An antibody Fv against an Lrp/AsnC family transcriptional regulator

The starting design was an antibody Fv modelled across helices, strands and loops of an Lrp/AsnC family transcriptional regulator from Paracoccaceae. All structures and binding outcomes were computed, not measured.

Target: MTCVFVQFRCTPGQTYAVANAIWDREVVSELYSTSGEFDLIAKVYIPDEADVGHYLSERLFDIPGIQRTLTTMTFKAF

Starting design: VH: EVKLVESGGDLVKPGGSLKLSCAASGFTFSERGMSWVRQTPDKRLEWVATIFPDGILIYYPDSVKGRFTISRDNAKNTLYLQIDSLKSEDTAIYFCARGTGKSGFKYWGQGTSVTVSS VL: DIVMTQSPATLSVTPGDRVSLSCRASQTIGYFLHWYQQKSHESPRLLIKFVSTLVSGIPSRFSGSGSGSDFTLSINSVEPEDVGVYYCQNSYDYPLTFGGGTKLEIK

A model of the two together, with the target as the first chain:
Amino acid sequence: MTCVFVQFRCTPGQTYAVANAIWDREVVSELYSTSGEFDLIAKVYIPDEADVGHYLSERLFDIPGIQRTLTTMTFKAF
Amino acid sequence: EVKLVESGGDLVKPGGSLKLSCAASGFTFSERGMSWVRQTPDKRLEWVATIFPDGILIYYPDSVKGRFTISRDNAKNTLYLQIDSLKSEDTAIYFCARGTGKSGFKYWGQGTSVTVSS
Amino acid sequence: DIVMTQSPATLSVTPGDRVSLSCRASQTIGYFLHWYQQKSHESPRLLIKFVSTLVSGIPSRFSGSGSGSDFTLSINSVEPEDVGVYYCQNSYDYPLTFGGGTKLEIK
């Protein structure tokens, strides 16, 4: 499996609603609120045979209140 | 209509084994985490296993780790719990629940009864 | 493991009463706290998720509040159908843990 991190910029005032919806999709293992350009960061494990962009788009990116996302691929855990 | 139906509960002796099943319908099974939660005779609820979609992540409490094995067959929409080296404290009603539990458990089956008695 | 402590163990009330059920975690757990109702011979029913979010189909007389490690389930006007046992559940970390329950009964 492949581990990726997804950051979400949320519509102002909607961060908790987006976070709850993300948890309800049951694809993330961890989810945190963050400071800076993004409001949330998620840890996602993706099957090795899956297309990462398609996998995330189908399961997460249609949630109302998401304005922008940034996906960070990982290569090695320490 | 989400439906979860457990089966396989029985009376067994200490040290024995059982395999519980949960037939799921009314949702895309492969896209959902699944869990087992048991209720002991004193009415306490205890989470005992979670499996993420496609089986990538699996969690157990220390009380059952090494003895219980959660698995899923996404082609058959069925969740399993293999319970080995059974102890008297494993006596409970075992519920199948949809989800990883991070947002709570909205959907539960009716439960299947496991009794461990010598 | 995060221990969830519920009080009181039993609460006897009259229909129409406003009641509050307490749940305390052994450490801070953020908003990862959910509430369930279990009626006799039934499976648990999710009432509130994430401290205060009412689950679809649950009557609005139920509400949740709290922060950190101290949480409250409130019923603003108890109805006879609310008889049952109420559980809180931690999901901050695995293992997921439940409180011991509060039994609500009608006098």

With each chain numbered sequentially, target Glu26 formed a salt bridge with heavy-chain Arg32 and hydrogen bonds with the backbones of heavy-chain Gly33 and Thr100. Target Asp24 paired with light-chain Lys49 and hydrogen-bonded to heavy-chain Ser103 and, through its backbone, Arg32. Heavy-chain Lys102 and light-chain Phe32 and Phe50 surrounded target Trp23, with light-chain Tyr31 along the same helix. In CDR-H2, heavy-chain Phe52, Ile56 and Leu57 rested on target Ser29, Met1 and Tyr45, respectively.

The first variant, heavy-chain Phe52Tyr/Ser103Gln, was a poorer predicted binder than the start. Phe52 had lain against target Ser29, and Ser103 had bonded to target Asp24. Glutamine may have been too long to replace serine, but the model could not place the variant reliably.

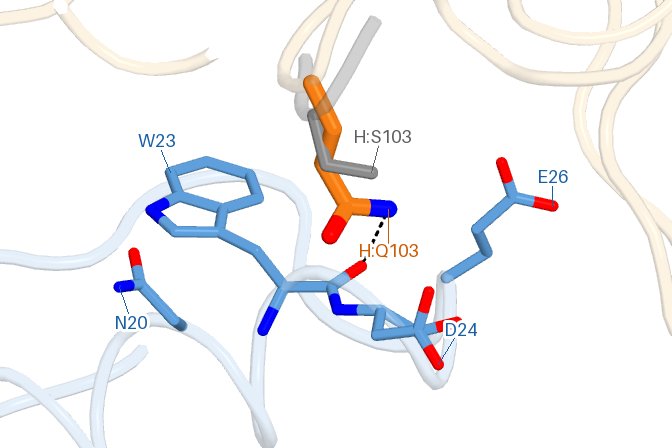
Heavy-chain Ser103Gln near target Asn20, Trp23, Asp24 and Glu26, with the old side chain gray, the new one orange and target residues blue. The close-ups each come from a single predicted structure, whose polar contacts are dashed; only those that persist from model to model count as bonds in the text.

Heavy-chain Lys102Tyr with light-chain Tyr31Thr gave a predicted loss. Lys102 had leaned on target Trp23, while Tyr31 had covered target Tyr16 and hydrogen-bonded to Asn20. Threonine probably could not span both helix residues, though no dependable pose emerged to show it.

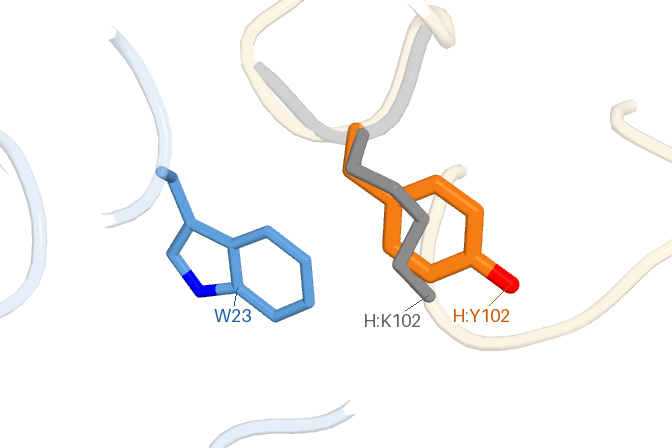
Heavy-chain Lys102Tyr beside target Trp23, with the variant laid onto the earlier pose.

With heavy-chain Lys102Met and light-chain Thr53Val, the modelled interaction got weaker. The swaps removed a charge beside target Trp23 and a hydroxyl at the fringe of target Asn20. The resulting complex was too uncertain to show which mattered.

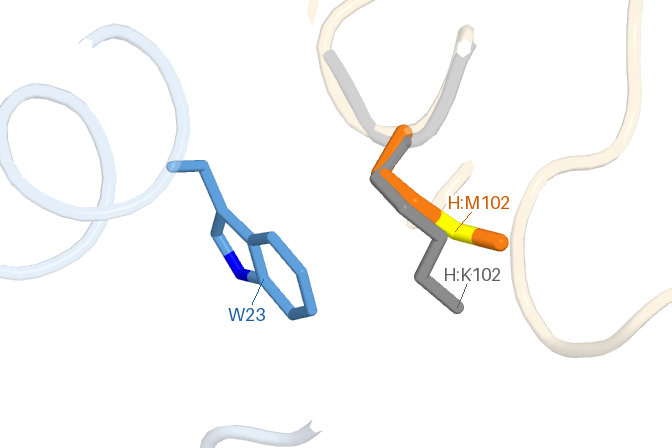
Heavy-chain Lys102Met and target Trp23, with the variant overlaid on the earlier pose.

Heavy-chain Ile56His/Thr100Ser left predicted binding about the same and was not kept. Neither new residue held a steady contact, whereas Ile56 had touched target Met1 and Thr100 had bonded to target Glu26. Heavy-chain Arg98 gained a salt bridge to Glu26, and Arg32 moved its hydrogen bond from the backbone of target Asp24 to that of Arg25. Heavy-chain Gly33 and light-chain Phe32 lost their contacts, so gains and losses may have cancelled.

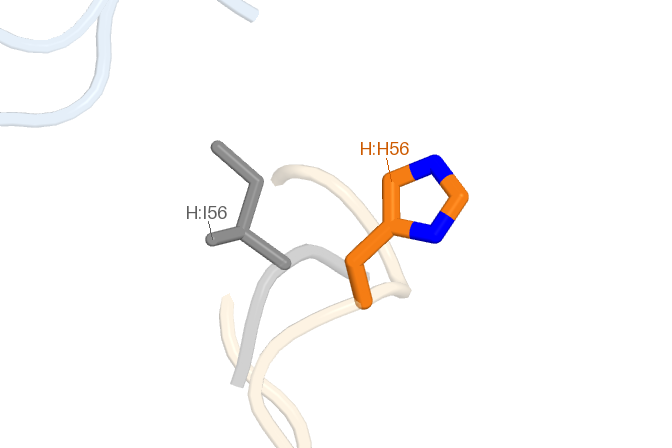
Heavy-chain Ile56His, with the old binder laid onto the new pose and no target residue near enough to draw.

Heavy-chain Lys102Arg alone made the Fv less likely to bind, by the model. Arginine preserved the charge of the lysine that had flanked target Trp23, yet no convincing pose was found. Charge alone was apparently not enough in this setting.

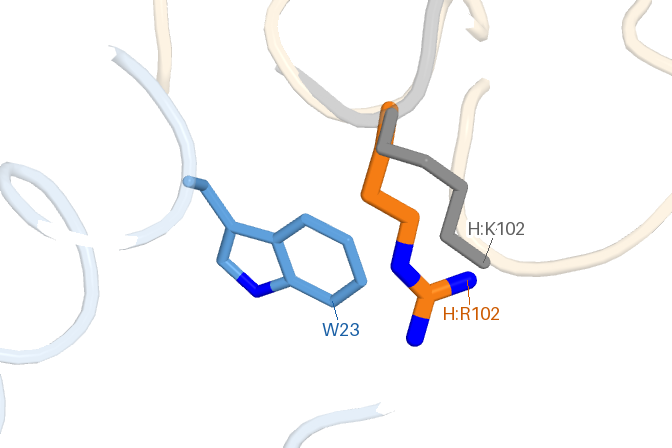
Heavy-chain Lys102Arg next to target Trp23.

The variant carrying heavy-chain Leu57Phe and light-chain Tyr31Leu was predicted to bind more weakly. Its placement was uncertain, but the leucine side chain could not reproduce tyrosine's hydrogen bond to target Asn20, and phenylalanine may have crowded target Tyr45, where Leu57 had fitted.

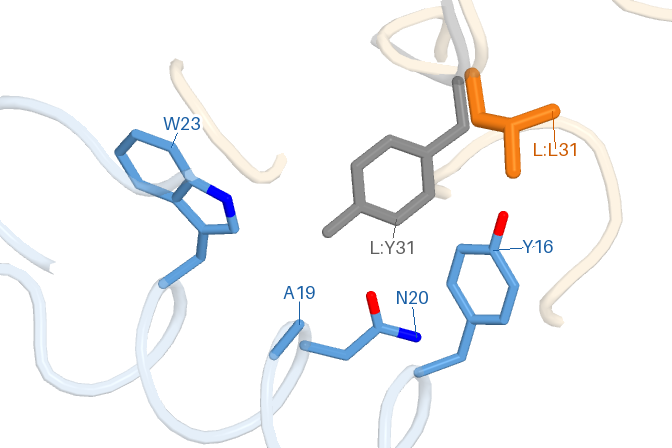
Light-chain Tyr31Leu, overlaid on the earlier pose, with target Tyr16, Ala19, Asn20 and Trp23.

Heavy-chain Thr100Leu with light-chain Tyr31Phe also produced a poorer predicted binder. Phenylalanine retained the ring that had met target Tyr16 but lacked a hydroxyl for Asn20, while leucine added nonpolar bulk where Thr100 had bonded to target Glu26. Without a trustworthy pose, either remained a possible cause.

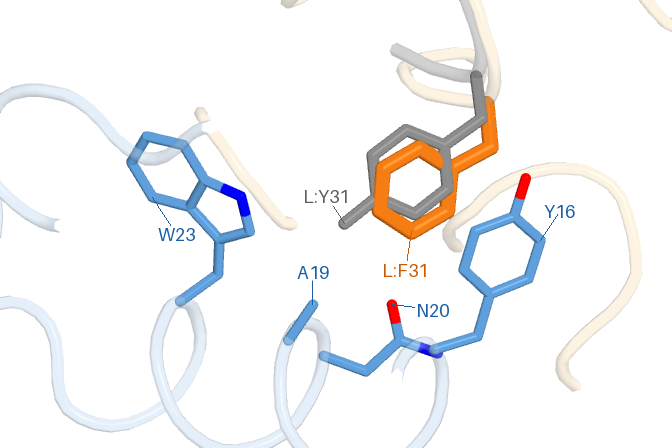
Light-chain Tyr31Phe with target Tyr16, Ala19, Asn20 and Trp23.

A predicted loss followed heavy-chain Phe52Leu/Asp54Ala, leaving the starting design as the current lead. The swaps removed the ring against target Ser29 and a carboxylate that had grazed target Pro47 and Tyr55. The model settled on no clear arrangement that could explain the result.

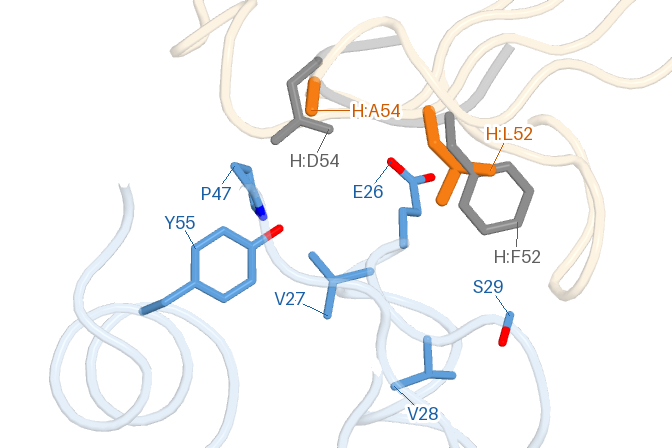
Heavy-chain Phe52Leu/Asp54Ala with target Glu26 through Ser29, Pro47 and Tyr55.

Heavy-chain Ile56His with light-chain Phe32Leu made a better predicted binder and became the current lead. Where isoleucine had reached only target Met1, histidine lay against Met1, Tyr45 and Pro47 and hydrogen-bonded to the Tyr45 backbone. Leu32 still touched target Trp23. Heavy-chain Asp54 gained a hydrogen bond to target Tyr55 and heavy-chain Leu57 reached Met1, although Arg32 lost its salt bridge. A flat ring with polar nitrogens plausibly suited this patch, but histidine had made none of these contacts alongside Thr100Ser, so the credit belonged to the pair.

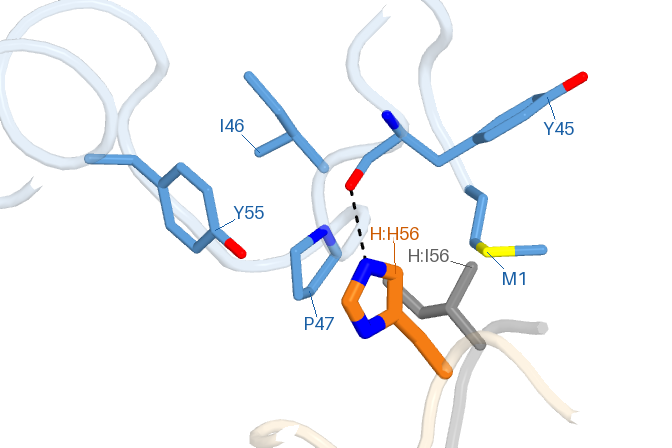
Heavy-chain Ile56His among target Met1, Tyr45, Ile46, Pro47 and Tyr55.

Adding heavy-chain Asp54Leu/Lys102Arg brought a large predicted gain, and both swaps were carried forward. Leu54 gave up the bond to target Tyr55 but stayed against Pro47, a natural partner for a nonpolar side chain. Arg102 kept lysine's contact with target Trp23 and added a hydrogen bond to the backbone of target Ser29. Since the same arginine had fared poorly alone, its value probably depended on Leu54 or the previously adopted swaps.

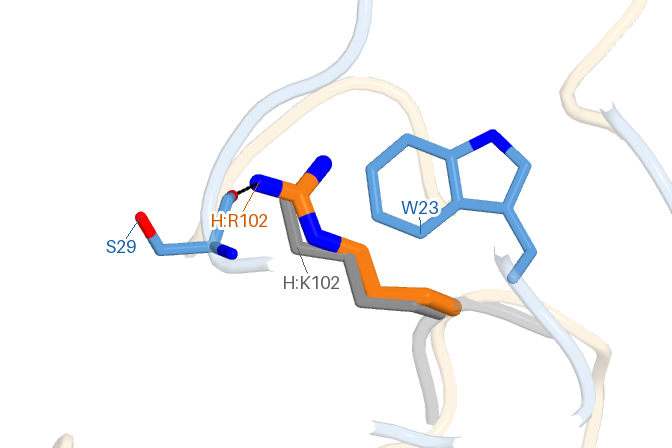
Heavy-chain Lys102Arg with target Trp23 and Ser29.

Heavy-chain Phe52Lys/His56Ile was far less likely to bind than the current lead, by the model, and could not be placed with confidence. The reversion removed the histidine that had engaged target Met1, Tyr45 and Pro47. Phe52 had by then only skimmed target Glu26, Val27 and Val28, but a charge near those valines may have been costly too.

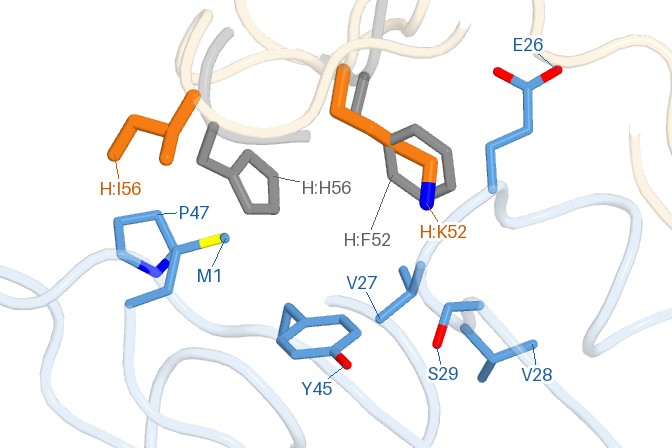
Heavy-chain Phe52Lys/His56Ile, overlaid on the earlier pose, with target Met1, Glu26 through Ser29, Tyr45 and Pro47.

The single heavy-chain swap Gly33Leu made the modelled interaction much weaker. Leucine pressed against target Glu26, but the backbone hydrogen bonds to it from heavy-chain positions 33 and 100 disappeared. Heavy-chain His56 also lost its bond to target Tyr45 and its contact with Pro47. New contacts, including a salt bridge from heavy-chain Glu31 to target Arg59, did not compensate. Glycine probably left the room Glu26 needed to approach the backbone.

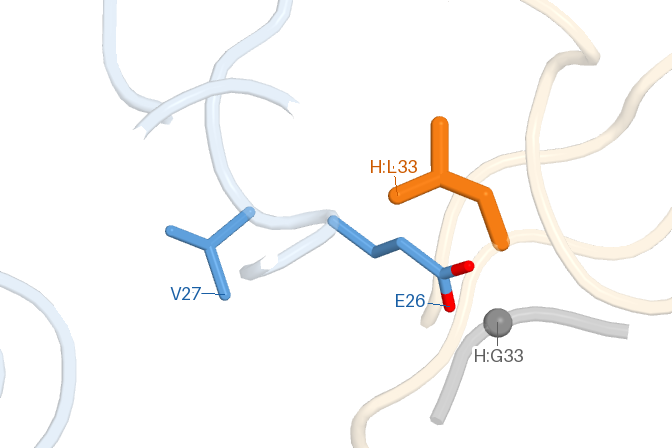
Heavy-chain Gly33Leu beside target Glu26 and Val27.

Heavy-chain Phe52Leu/Arg102Ala caused a large predicted loss. No reliable complex emerged, but alanine lacked the reach to cover target Trp23 and bond to Ser29 as arginine had. Losing the Phe52 ring may also have contributed.

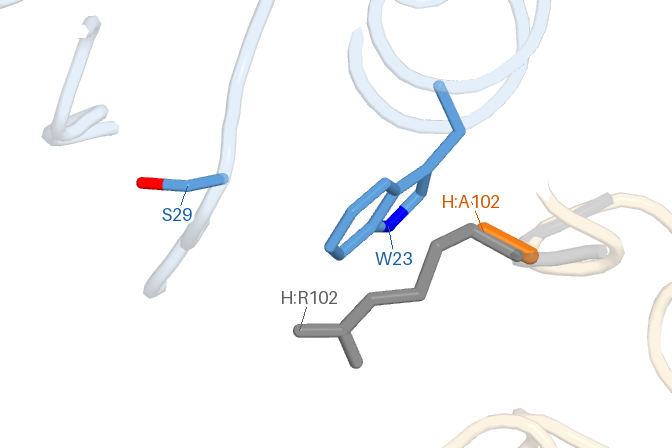
Heavy-chain Arg102Ala, overlaid on the earlier pose, with target Trp23 and Ser29.

With heavy-chain Leu57Lys and light-chain Tyr31Ile, the Fv was predicted to bind far more weakly. One swap put a charge where leucine had nestled against target Met1 and Tyr45, and the other removed the ring and hydroxyl facing target Tyr16 and Asn20. Both were plausible mismatches, though the new geometry remained unresolved.

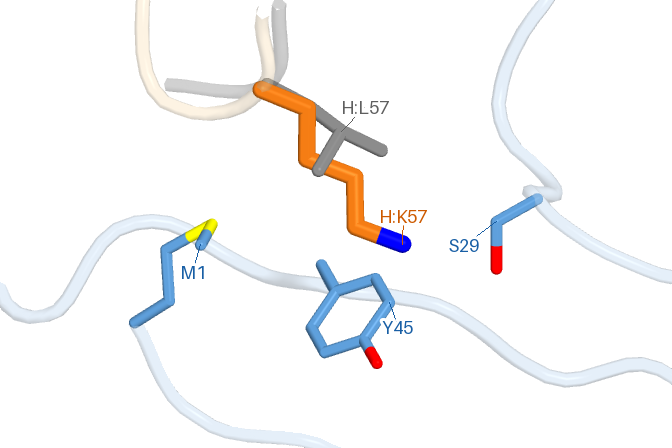
Heavy-chain Leu57Lys, overlaid on the earlier pose, with target Met1, Ser29 and Tyr45.

Heavy-chain Tyr59Lys yielded a much poorer predicted binder. Tyrosine had merely brushed target Ser29 and lysine found no steady partner, so direct contacts explained little. However, heavy-chain His56 lost its bond to target Tyr45 and its contact with Pro47, and heavy-chain Thr100 no longer rested on target Glu26. The tyrosine may have helped hold CDR-H2 in position.

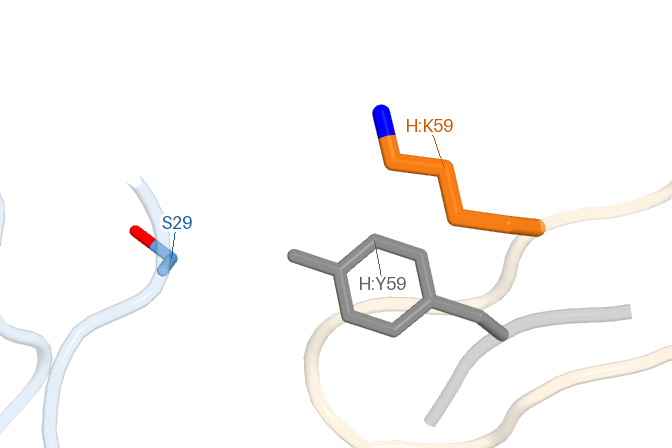
Heavy-chain Tyr59Lys near target Ser29.

Light-chain Phe50Leu sharply weakened the modelled interaction. Phenylalanine had spanned target Asn20 and Trp23, whereas leucine reached only Asn20. Heavy-chain His56 and Thr100 lost the same contacts as in the preceding variant, suggesting that the ring against Trp23 helped orient the whole Fv.

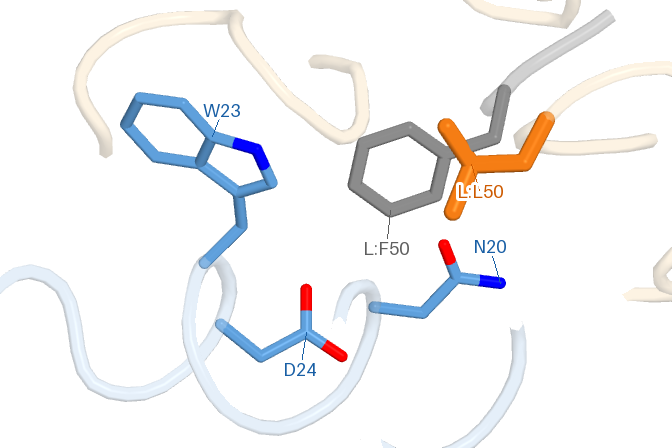
Light-chain Phe50Leu with target Asn20, Trp23 and Asp24.

The heavy-chain Lys106Asp variant was predicted to bind more tightly and became the current lead. Neither residue made steady contact with the target, but heavy-chain Ser103 gained a hydrogen bond to the backbone of target Asp24. The charge reversal presumably acted indirectly, perhaps by adjusting how CDR-H3 sat.

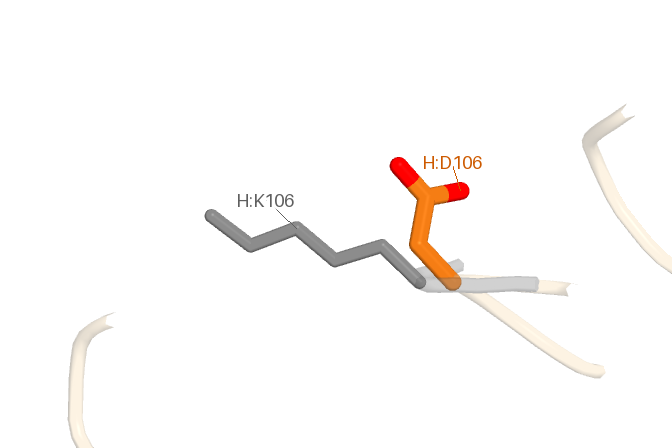
Heavy-chain Lys106Asp, with no target residue near enough to draw.

Heavy-chain Pro53Ala with light-chain Tyr31Asn led to a large predicted loss. Asparagine kept the hydrogen bond to target Asn20 but not tyrosine's packing against Tyr16 and Asn20, and alanine lost proline's glancing contact with target Glu26. Heavy-chain His56 again lost its Tyr45 bond and Pro47 contact, and heavy-chain Leu57 left target Met1. A missing aromatic ring, a looser CDR-H2 or both could have been responsible.

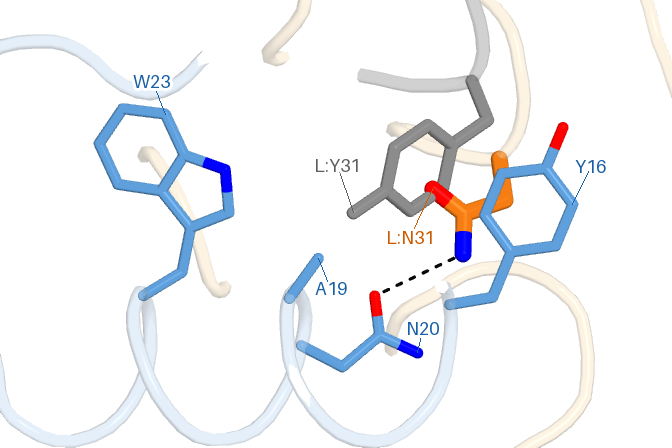
Light-chain Tyr31Asn with target Tyr16, Ala19, Asn20 and Trp23.

The best design overall carried heavy-chain Asp54Leu/Ile56His/Lys102Arg/Lys106Asp and light-chain Phe32Leu. It was a far better predicted binder than the start, with a confidently modelled interface.

Final design: VH: EVKLVESGGDLVKPGGSLKLSCAASGFTFSERGMSWVRQTPDKRLEWVATIFPLGHLIYYPDSVKGRFTISRDNAKNTLYLQIDSLKSEDTAIYFCARGTGRSGFDYWGQGTSVTVSS VL: DIVMTQSPATLSVTPGDRVSLSCRASQTIGYLLHWYQQKSHESPRLLIKFVSTLVSGIPSRFSGSGSGSDFTLSINSVEPEDVGVYYCQNSYDYPLTFGGGTKLEIK

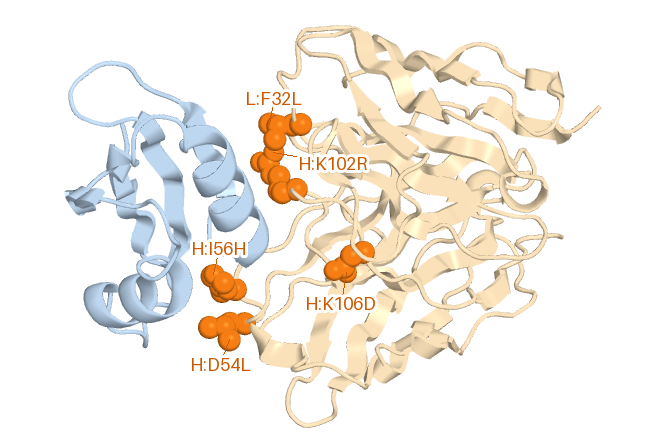
The whole final complex, with the target pale blue, the binder pale orange and side chains that differ from the start as orange spheres.

Along the target helix, the predictions favored aromatic rings at light-chain Tyr31 and Phe50 to cover Tyr16, Asn20 and Trp23, while leucine sufficed at light-chain position 32. The target's acids called for positive and polar partners: light-chain Lys49 and heavy-chain Ser103 for Asp24, and heavy-chain Arg32 with the unobstructed backbones of Gly33 and Thr100 for Glu26. The target patch of Met1, Tyr45 and Pro47 suited nonpolar heavy-chain Leu54 and Leu57 around a hydrogen-bonding His56. In that setting, the model favored heavy-chain Arg102 bridging target Trp23 and Ser29, with heavy-chain Asp106 helping from outside the interface.

The clearest things to avoid, by the model, were bulk at heavy-chain position 33, lysine in place of heavy-chain Tyr59 and leucine in place of light-chain Phe50. Every variant replacing heavy-chain Phe52 or Leu57 or light-chain Tyr31 was also a predicted loss, though always alongside another swap, so the case for keeping those residues was less direct.